Designing a minibinder for an Arm DNA-binding domain

The starting design is a helical minibinder of 67 residues that lays its third helix across a helix and several strands of its target, an Arm DNA-binding domain-containing protein from Bacteroidaceae. All structures and binding outcomes here are computed, with no affinity measurements behind them.

Target sequence: MKSTFSVIYYLKRQVVKKDGTVPVMGRITVDGSQTQFSCKLTVDPKLWDTKGGRVTGRSTAALETNRMLDKMRVRINKHYQEIMERDNS

Starting design: DEREARRLRRRIYRLARPYLAKASRRARRRFYRTVRRAPLPQIRLFLLALLAIPPGDQEAFESIFRQ

In silico complex, binder last:
Amino acid sequence: MKSTFSVIYYLKRQVVKKDGTVPVMGRITVDGSQTQFSCKLTVDPKLWDTKGGRVTGRSTAALETNRMLDKMRVRINKHYQEIMERDNS
Amino acid sequence: DEREARRLRRRIYRLARPYLAKASRRARRRFYRTVRRAPLPQIRLFLLALLAIPPGDQEAFESIFRQ
């Protein structure tokens, strides 16, 4: 009965760059349907928190990557609300 | 709702225009077939993904419609 909406991030582990980093993918799920897209980011897979969908550690690169992922999630959430509610605010 | 689907398809086509100009014939055919056949829930997903990808990222665009 409840509508579902989620945005998660995961690694495309089939692709490993020469420097050992792996691309980050986004997945949007709405009511049992889903789609995926490239975030155009790569991360050290050893630092990836799979359950949390973020980079661990406090390096500048880790913090900046997580900030970009957070901004993306907020933007997608806002667009979802606009599409589902047809609100012009 | 069929009216809502038409409105969202128009937004998708507008956003996709620069990517389609660079896409192969096969990729363009797949895009149009996919968007025209998709029910409203999937049209919403395509629009959200298009709004999420980095601007100008051709591979990210095509990854949305490869399915």

The binder's Leu48 sits in the middle of the interface. On one side, its Leu45 and Ala49 meet the target's strands; on the other, its Arg44, Leu47 and Leu51 meet the target's helix. Just past helix 3, the binder's Asp57 forms a salt bridge with the target's Lys40. Each trial makes one change to the binder and is compared with the baseline, the best design so far.

Trial 1. Leu48Tyr replaces the helix 3 leucine that lies against the target's Ile28, His79, Tyr80 and Ile83. Would this variant bind more weakly than the baseline, or more strongly? Prediction: much more weakly, most likely. No reliable bound arrangement emerges, and the change is dropped. A rigid ring with a polar hydroxyl may be too much for this largely hydrophobic site.

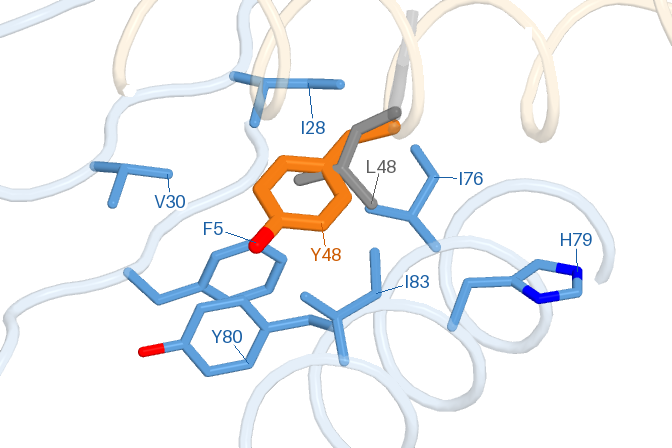
Leu48Tyr with the old side chain in gray, the new one in orange, and target residues, including Ile28, His79, Tyr80 and Ile83, in blue. In every panel, a dashed line is a polar contact in that particular model; only those that persist from model to model count as bonds in the text.

Trial 2. Leu45His changes a helix 3 residue touching the target's Ile28, Thr29, Val30, Ser33, Gln34 and Thr35. Might it be expected to bind more poorly? Prediction: no; binding should be similar. Histidine gives up Ile28 and Thr29 but hydrogen bonds to Thr35 and the Ser33 backbone. The binder's Leu48 also gains the target's Phe5 and Ile76, and its Ala49 gains Thr35. Gains and losses seem to cancel, and leucine stays.

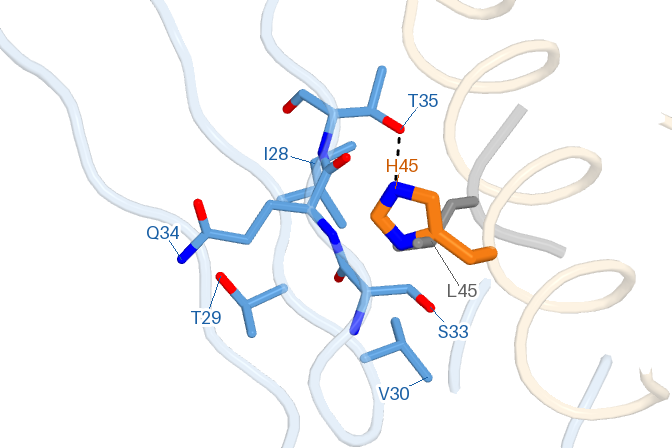
Leu45His beside the target's Ile28, Val30, Ser33 and Thr35.

Trial 3. Leu48Phe puts a plain aromatic ring where leucine meets the target's Ile28, His79, Tyr80 and Ile83. Does the variant lose affinity? Prediction: yes, a great deal. The complex has no dependable structure, so Leu48 remains. Since phenylalanine lacks tyrosine's hydroxyl, ring size and shape are the likelier trouble for both.

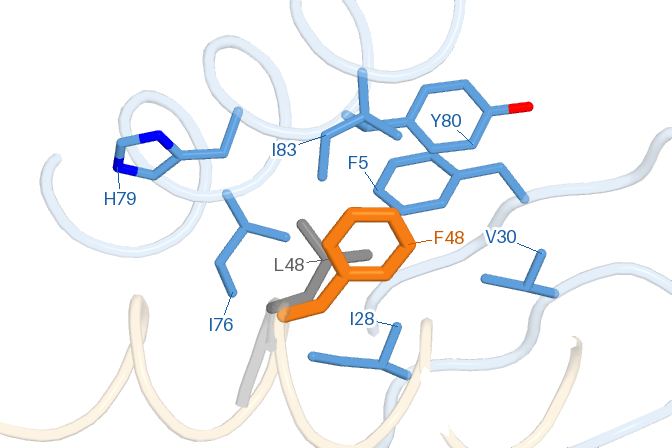
Leu48Phe among the target's Ile28, His79, Tyr80 and Ile83.

Trial 4. Leu45Arg brings a long, charged side chain to the position facing the target's strands from Ile28 to Thr35. Would binding be weaker or stronger? Prediction: weaker, most likely. How this variant docks is uncertain, and it is set aside. Arginine may be hard to fit against the strands, where none of the leucine's partners offers an opposite charge.

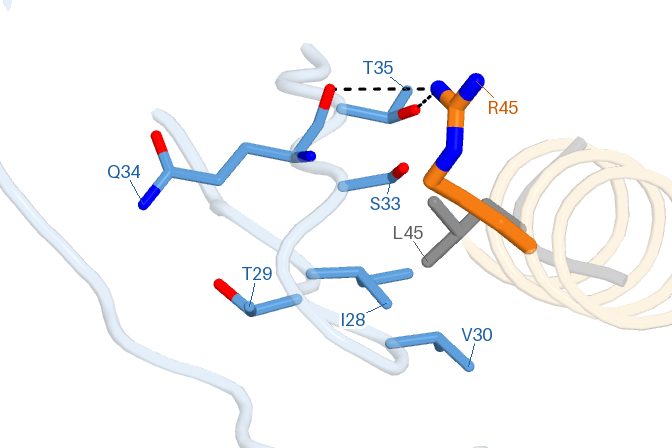
Leu45Arg near the target's Ile28, Val30, Ser33 and Thr35.

Trial 5. Ser63Phe changes a helix 4 serine that only grazes the target's Gln36, Phe37 and Ser38. Might poorer binding be expected? Prediction: no; it should bind better. The ring rests against Gln36, although the binder's Ile53 loses contact with the target's Phe37. Phenylalanine probably covers strand surface that serine is too small to reach. This variant becomes the baseline.

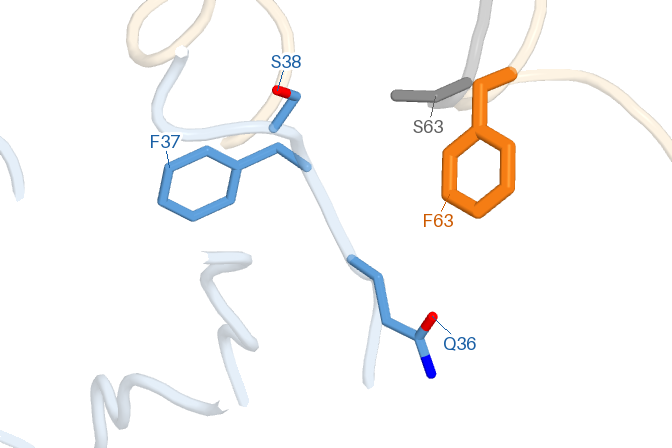
Ser63Phe beside the target's Gln36, Phe37 and Ser38.

Trial 6. Phe63Glu swaps that ring, now lying on the target's Gln36, for an acid. Does the variant lose affinity? Prediction: yes, affinity is lost. Glutamate makes no lasting contact with the target and probably prefers water. This supports the idea that a broad nonpolar face is useful here, and Phe63 is kept.

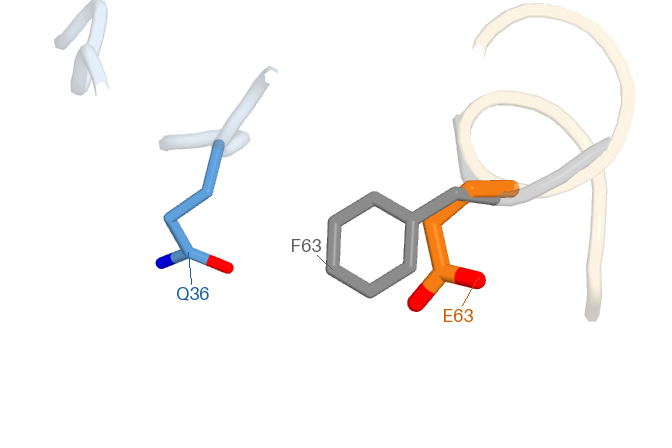
Phe63Glu with the target's Gln36.

Trial 7. Leu45His returns, this time alongside Phe63, with the leucine touching the target's Ile28, Val30, Ser33, Gln34 and Thr35. Would it bind more weakly or more strongly than the baseline? Prediction: more weakly, most likely. Histidine again loses Ile28, but its earlier hydrogen bonds are absent. That may explain the decline, despite added contacts from the binder's Leu48, Ala49 and Ile53. The same change can fare differently in a new background, and it is not adopted.

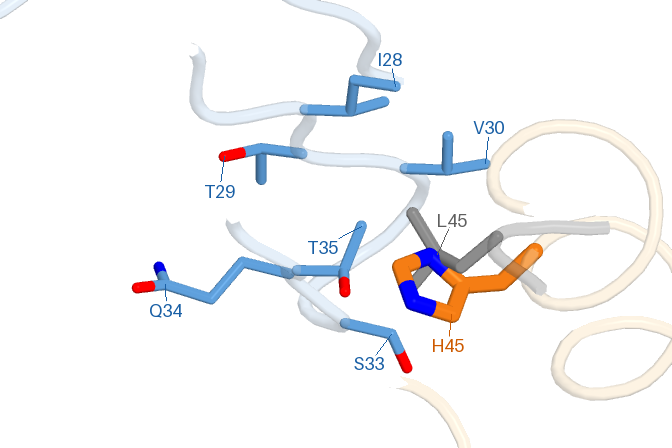
Leu45His against the target's Ile28, Val30, Ser33 and Thr35.

Trial 8. Leu8Phe enlarges a helix 1 residue that just brushes the target's Ile83. Might this variant be expected to bind more poorly? Prediction: yes, poorer binding is expected. The ring does settle against Ile83, but the binder's Arg44 loses the target's Met84. The added bulk may disturb helix 3, so that one contact costs another. Leu8 stays.

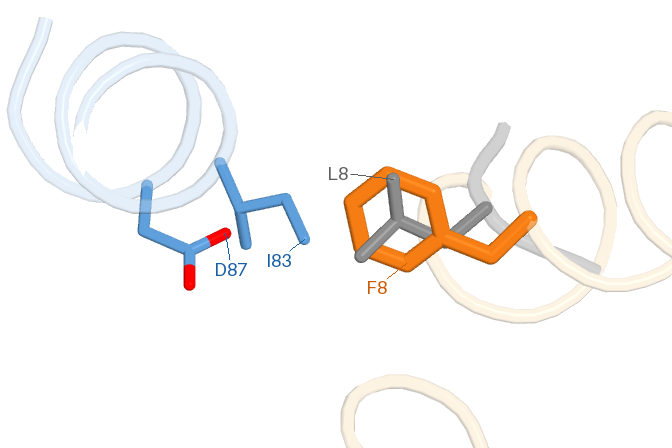
Leu8Phe near the target's Ile83 and Asp87.

Trial 9. Leu48Arg places a charge where leucine nestles among the target's Ile28, His79, Tyr80 and Ile83. Does the variant lose affinity? Prediction: yes, and the loss is large. No trustworthy binding mode is found, and the change is discarded. Burying a charge here is probably costly, and arginine, like both rings, is larger than leucine.

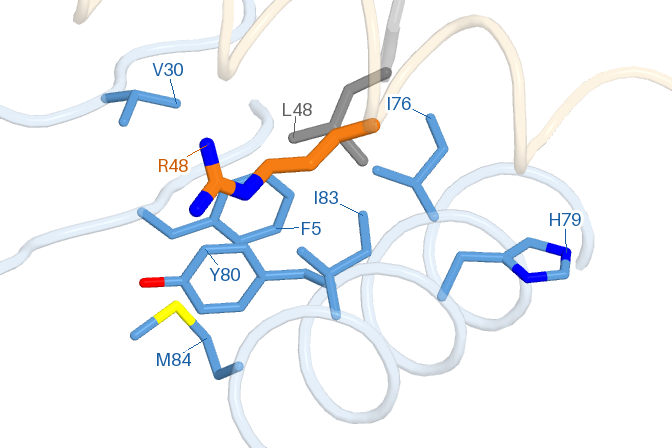
Leu48Arg among the target's Phe5, His79, Tyr80 and Ile83.

Trial 10. Leu47Lys replaces a helix 3 leucine whose target partner is Ile83. Would binding be weaker or stronger? Prediction: much weaker, most likely. Lysine still touches Ile83, so the contacts alone do not explain the drop. Its charge may be unwelcome beside that nonpolar residue, or leucine may help support the binder's fold. Leu47 is retained.

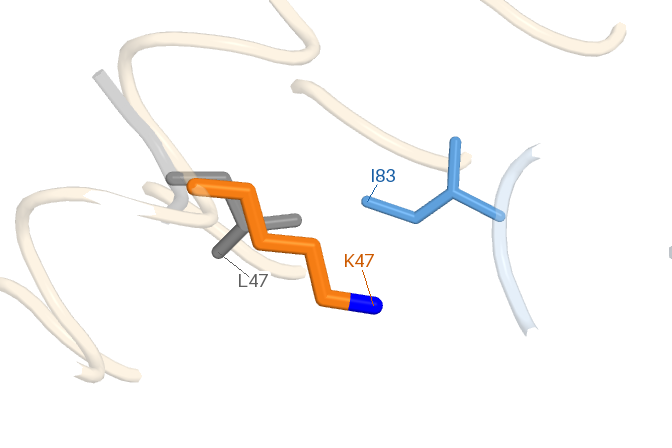
Leu47Lys next to the target's Ile83.

Trial 11. Arg44Trp changes a helix 3 arginine lying along the target's Ile83 and Met84. Might it be expected to bind more poorly? Prediction: yes, far poorer binding is expected. The binder has no clear placement on the target, and Arg44 stays. Arginine can lay its flexible stem on nonpolar neighbors while its tip reaches water, which a broad, rigid indole probably cannot imitate.

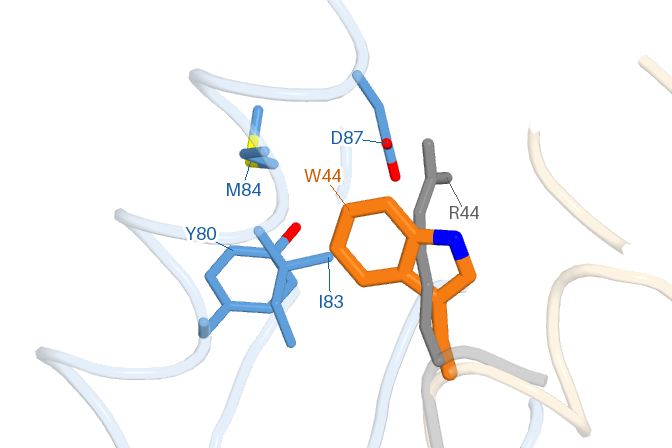
Arg44Trp by the target's Tyr80, Ile83 and Met84.

Trial 12. Leu51Gln alters a helix 3 residue that leans on the target's His79 and hydrogen bonds through its backbone to the target's Arg75. Does the variant lose affinity? Prediction: yes, affinity is lost. Glutamine keeps the His79 contact, but the hydrogen bond disappears. A polar amide probably covers the histidine ring less favorably, and the baseline stands.

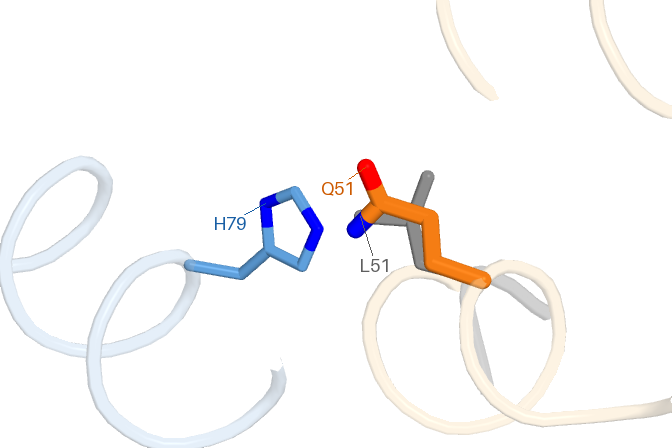
Leu51Gln against the target's His79.

Trial 13. Arg7Trp replaces a helix 1 arginine that skims the target's Ile83 and, in the starting design, lies near the like charge of the target's Arg86. Would binding be weaker or stronger? Prediction: weaker, most likely. Tryptophan makes only a glancing contact with Arg86. Removing a positive charge brings no net benefit here, for reasons the contacts leave unclear. Arg7 remains.

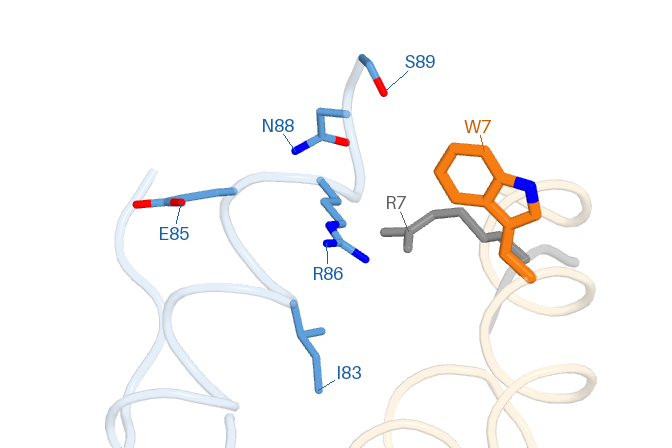
Arg7Trp near the target's Ile83 and Arg86.

Trial 14. Ile64Asp puts an acid in helix 4, where isoleucine has only a faint contact with the target's Gln36. Might poorer binding be expected? Prediction: yes, it should bind more poorly. Aspartate comes near the target's Gln34, Thr35 and Gln36 without engaging them firmly. Since it favors helices less than isoleucine, it may loosen the segment carrying Phe63. The change is dropped.

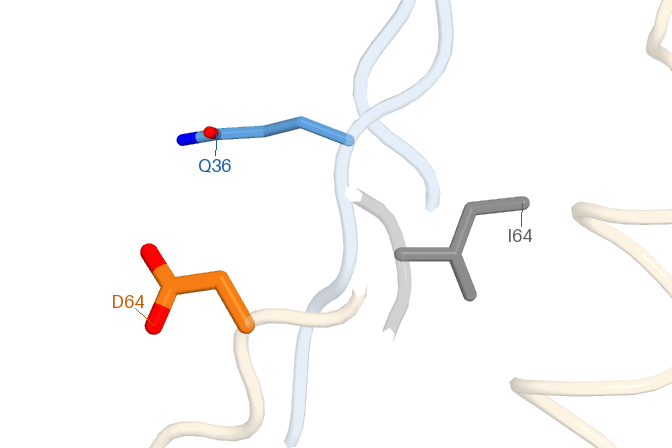
Ile64Asp beside the target's Gln36, with the old binder laid onto the new pose.

Trial 15. Ala52Met lengthens the residue at the end of helix 3 that touches the target's Phe37 and Ile76. Does the variant lose affinity? Prediction: no, affinity is about preserved. Methionine keeps Ile76 and trades Phe37 for the target's Met72 and Arg75, while the binder's Pro41 gains the target's Asp31. A flexible chain seems to find room along the target's helix without net benefit, so Ala52 stays.

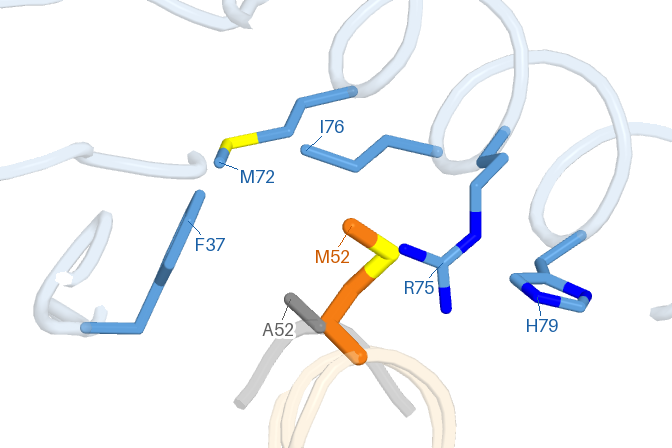
Ala52Met with the target's Phe37, Met72, Arg75 and Ile76.

Trial 16. Ala52Tyr sets a ring in the same spot, against the target's Phe37 and Ile76. Would it bind more weakly or more strongly? Prediction: much more weakly, most likely. The modelling yields no convincing complex, and the baseline is unchanged. Unlike methionine, tyrosine probably cannot bend out of the narrow space between strand and helix.

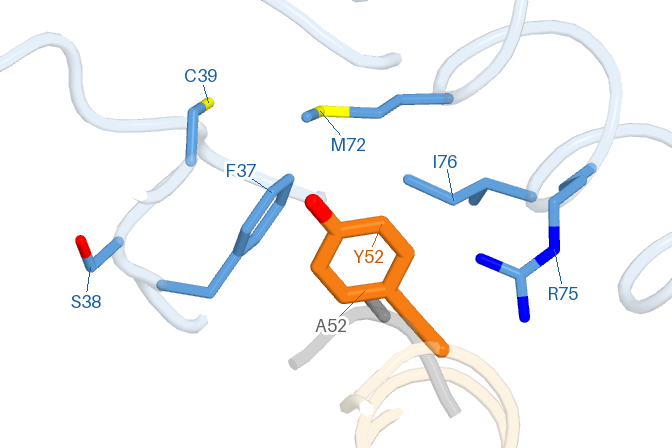
Ala52Tyr near the target's Phe37, Met72, Arg75 and Ile76.

Trial 17. Leu45Ala trims the side chain that spans the target's Ile28, Val30, Ser33, Gln34 and Thr35. Might it be expected to bind more poorly? Prediction: no; it should bind far better. Alanine touches only Thr35, and the binder's Leu51 loses its backbone hydrogen bond to the target's Arg75. However, the binder's Pro41 now reaches the target's Val30 and Asp31, and its Gln42 reaches Ser33. Leucine, and likewise histidine and arginine, probably holds the start of helix 3 away from the strands, while alanine lets it settle. This variant becomes the baseline.

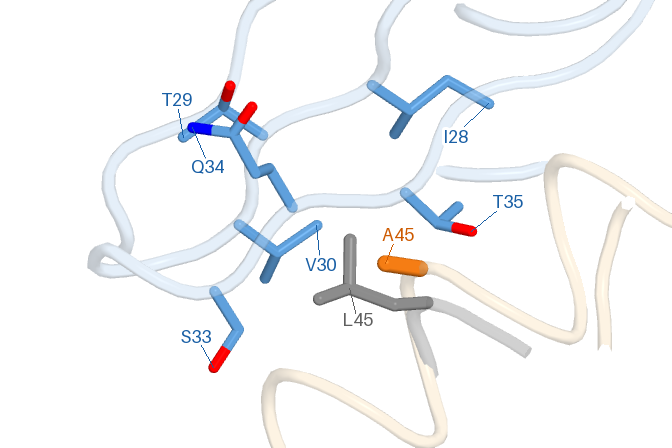
Leu45Ala facing the target's Ile28, Val30, Ser33 and Thr35.

Trial 18. Ala52Glu adds an acid where alanine touches the target's Phe37 and Ile76 and now has a backbone hydrogen bond to the target's Arg75. Does the variant lose affinity? Prediction: no, affinity is roughly preserved. Glutamate keeps both nonpolar contacts and forms a salt bridge with Arg75 in place of the hydrogen bond. Meanwhile the binder's Glu59 loses a salt bridge to the target's Lys40, and its Ile53 loses the Phe37 contact it had regained. The exchange appears even, and Ala52 is kept.

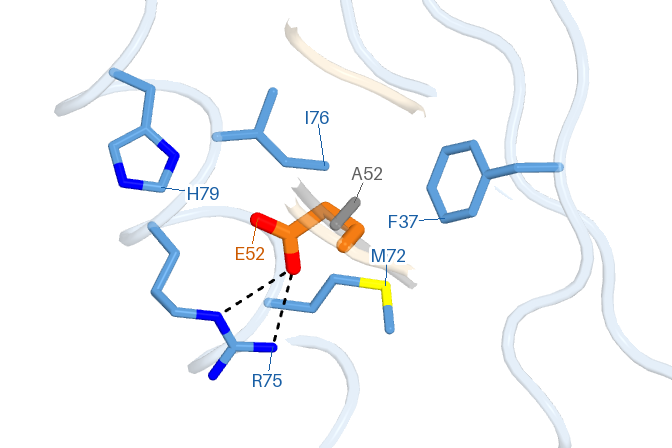
Ala52Glu beside the target's Phe37, Arg75 and Ile76.

Trial 19. Ala49Gly removes the helix 3 methyl group that rests on the target's Phe37. Would binding be weaker or stronger? Prediction: weaker, most likely. Glycine only skirts the target's Ile28 and Thr35. The binder's Leu51 recovers its hydrogen bond to Arg75, but its Phe46, Ile53 and Glu59 lose the target's Thr35, Phe37 and Lys40, respectively. Glycine probably leaves a gap and makes the helix less stable, so Ala49 stays.

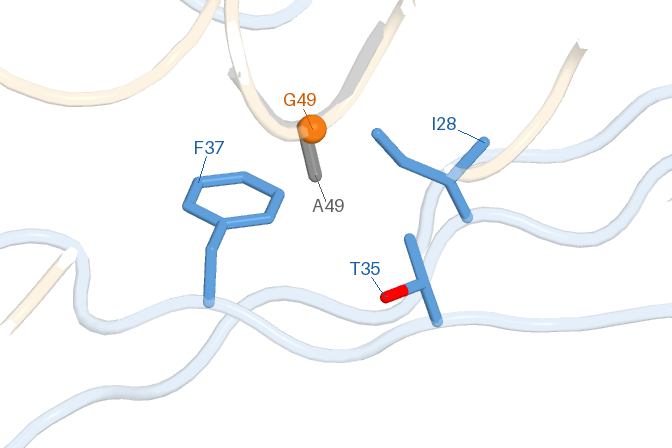
Ala49Gly with the target's Ile28, Thr35 and Phe37.

The best design overall carries Ser63Phe and Leu45Ala. It is predicted to bind far better than the starting design, and its interface is modelled with confidence.

Final design: DEREARRLRRRIYRLARPYLAKASRRARRRFYRTVRRAPLPQIRAFLLALLAIPPGDQEAFEFIFRQ

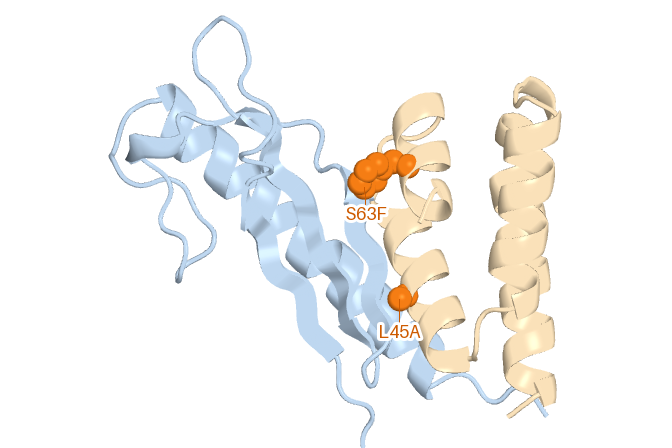
The final complex, with the target in pale blue, the binder in pale orange, and the side chains that differ from the start as orange spheres.

For this target, the predictions favor a helix seated closely between its strands and its own helix. The binder's Leu48 anchors the interface among the target's Phe5, Ile28, His79, Tyr80 and Ile83. Leucine is also preferred at binder positions 47 and 51, against the target's Ile83 and His79, and flexible Arg44 suits the target's Val30, Ile83 and Met84.

Toward the strands, the predictions favor small side chains: alanine at binder position 45, over the target's Thr35, and at 49, over its Phe37. Alanine suffices at 52, though flexible methionine and glutamate are tolerated. Farther out, the binder's Phe63 supplies a ring to cover the target's Met25, Gln36 and Phe37, while its Asp57 and Glu59 pair with the target's Lys40.

The predictions argue against aromatic rings at binder positions 7, 8, 44, 48 and 52, bulk at 45, and glycine at 49. They also disfavor positive charges at 47 and 48, glutamine at 51, and acids at 63 and 64. An extra hydrogen bond or salt bridge does not by itself improve predicted binding; side chains sized to let the whole helix sit close appear to matter more.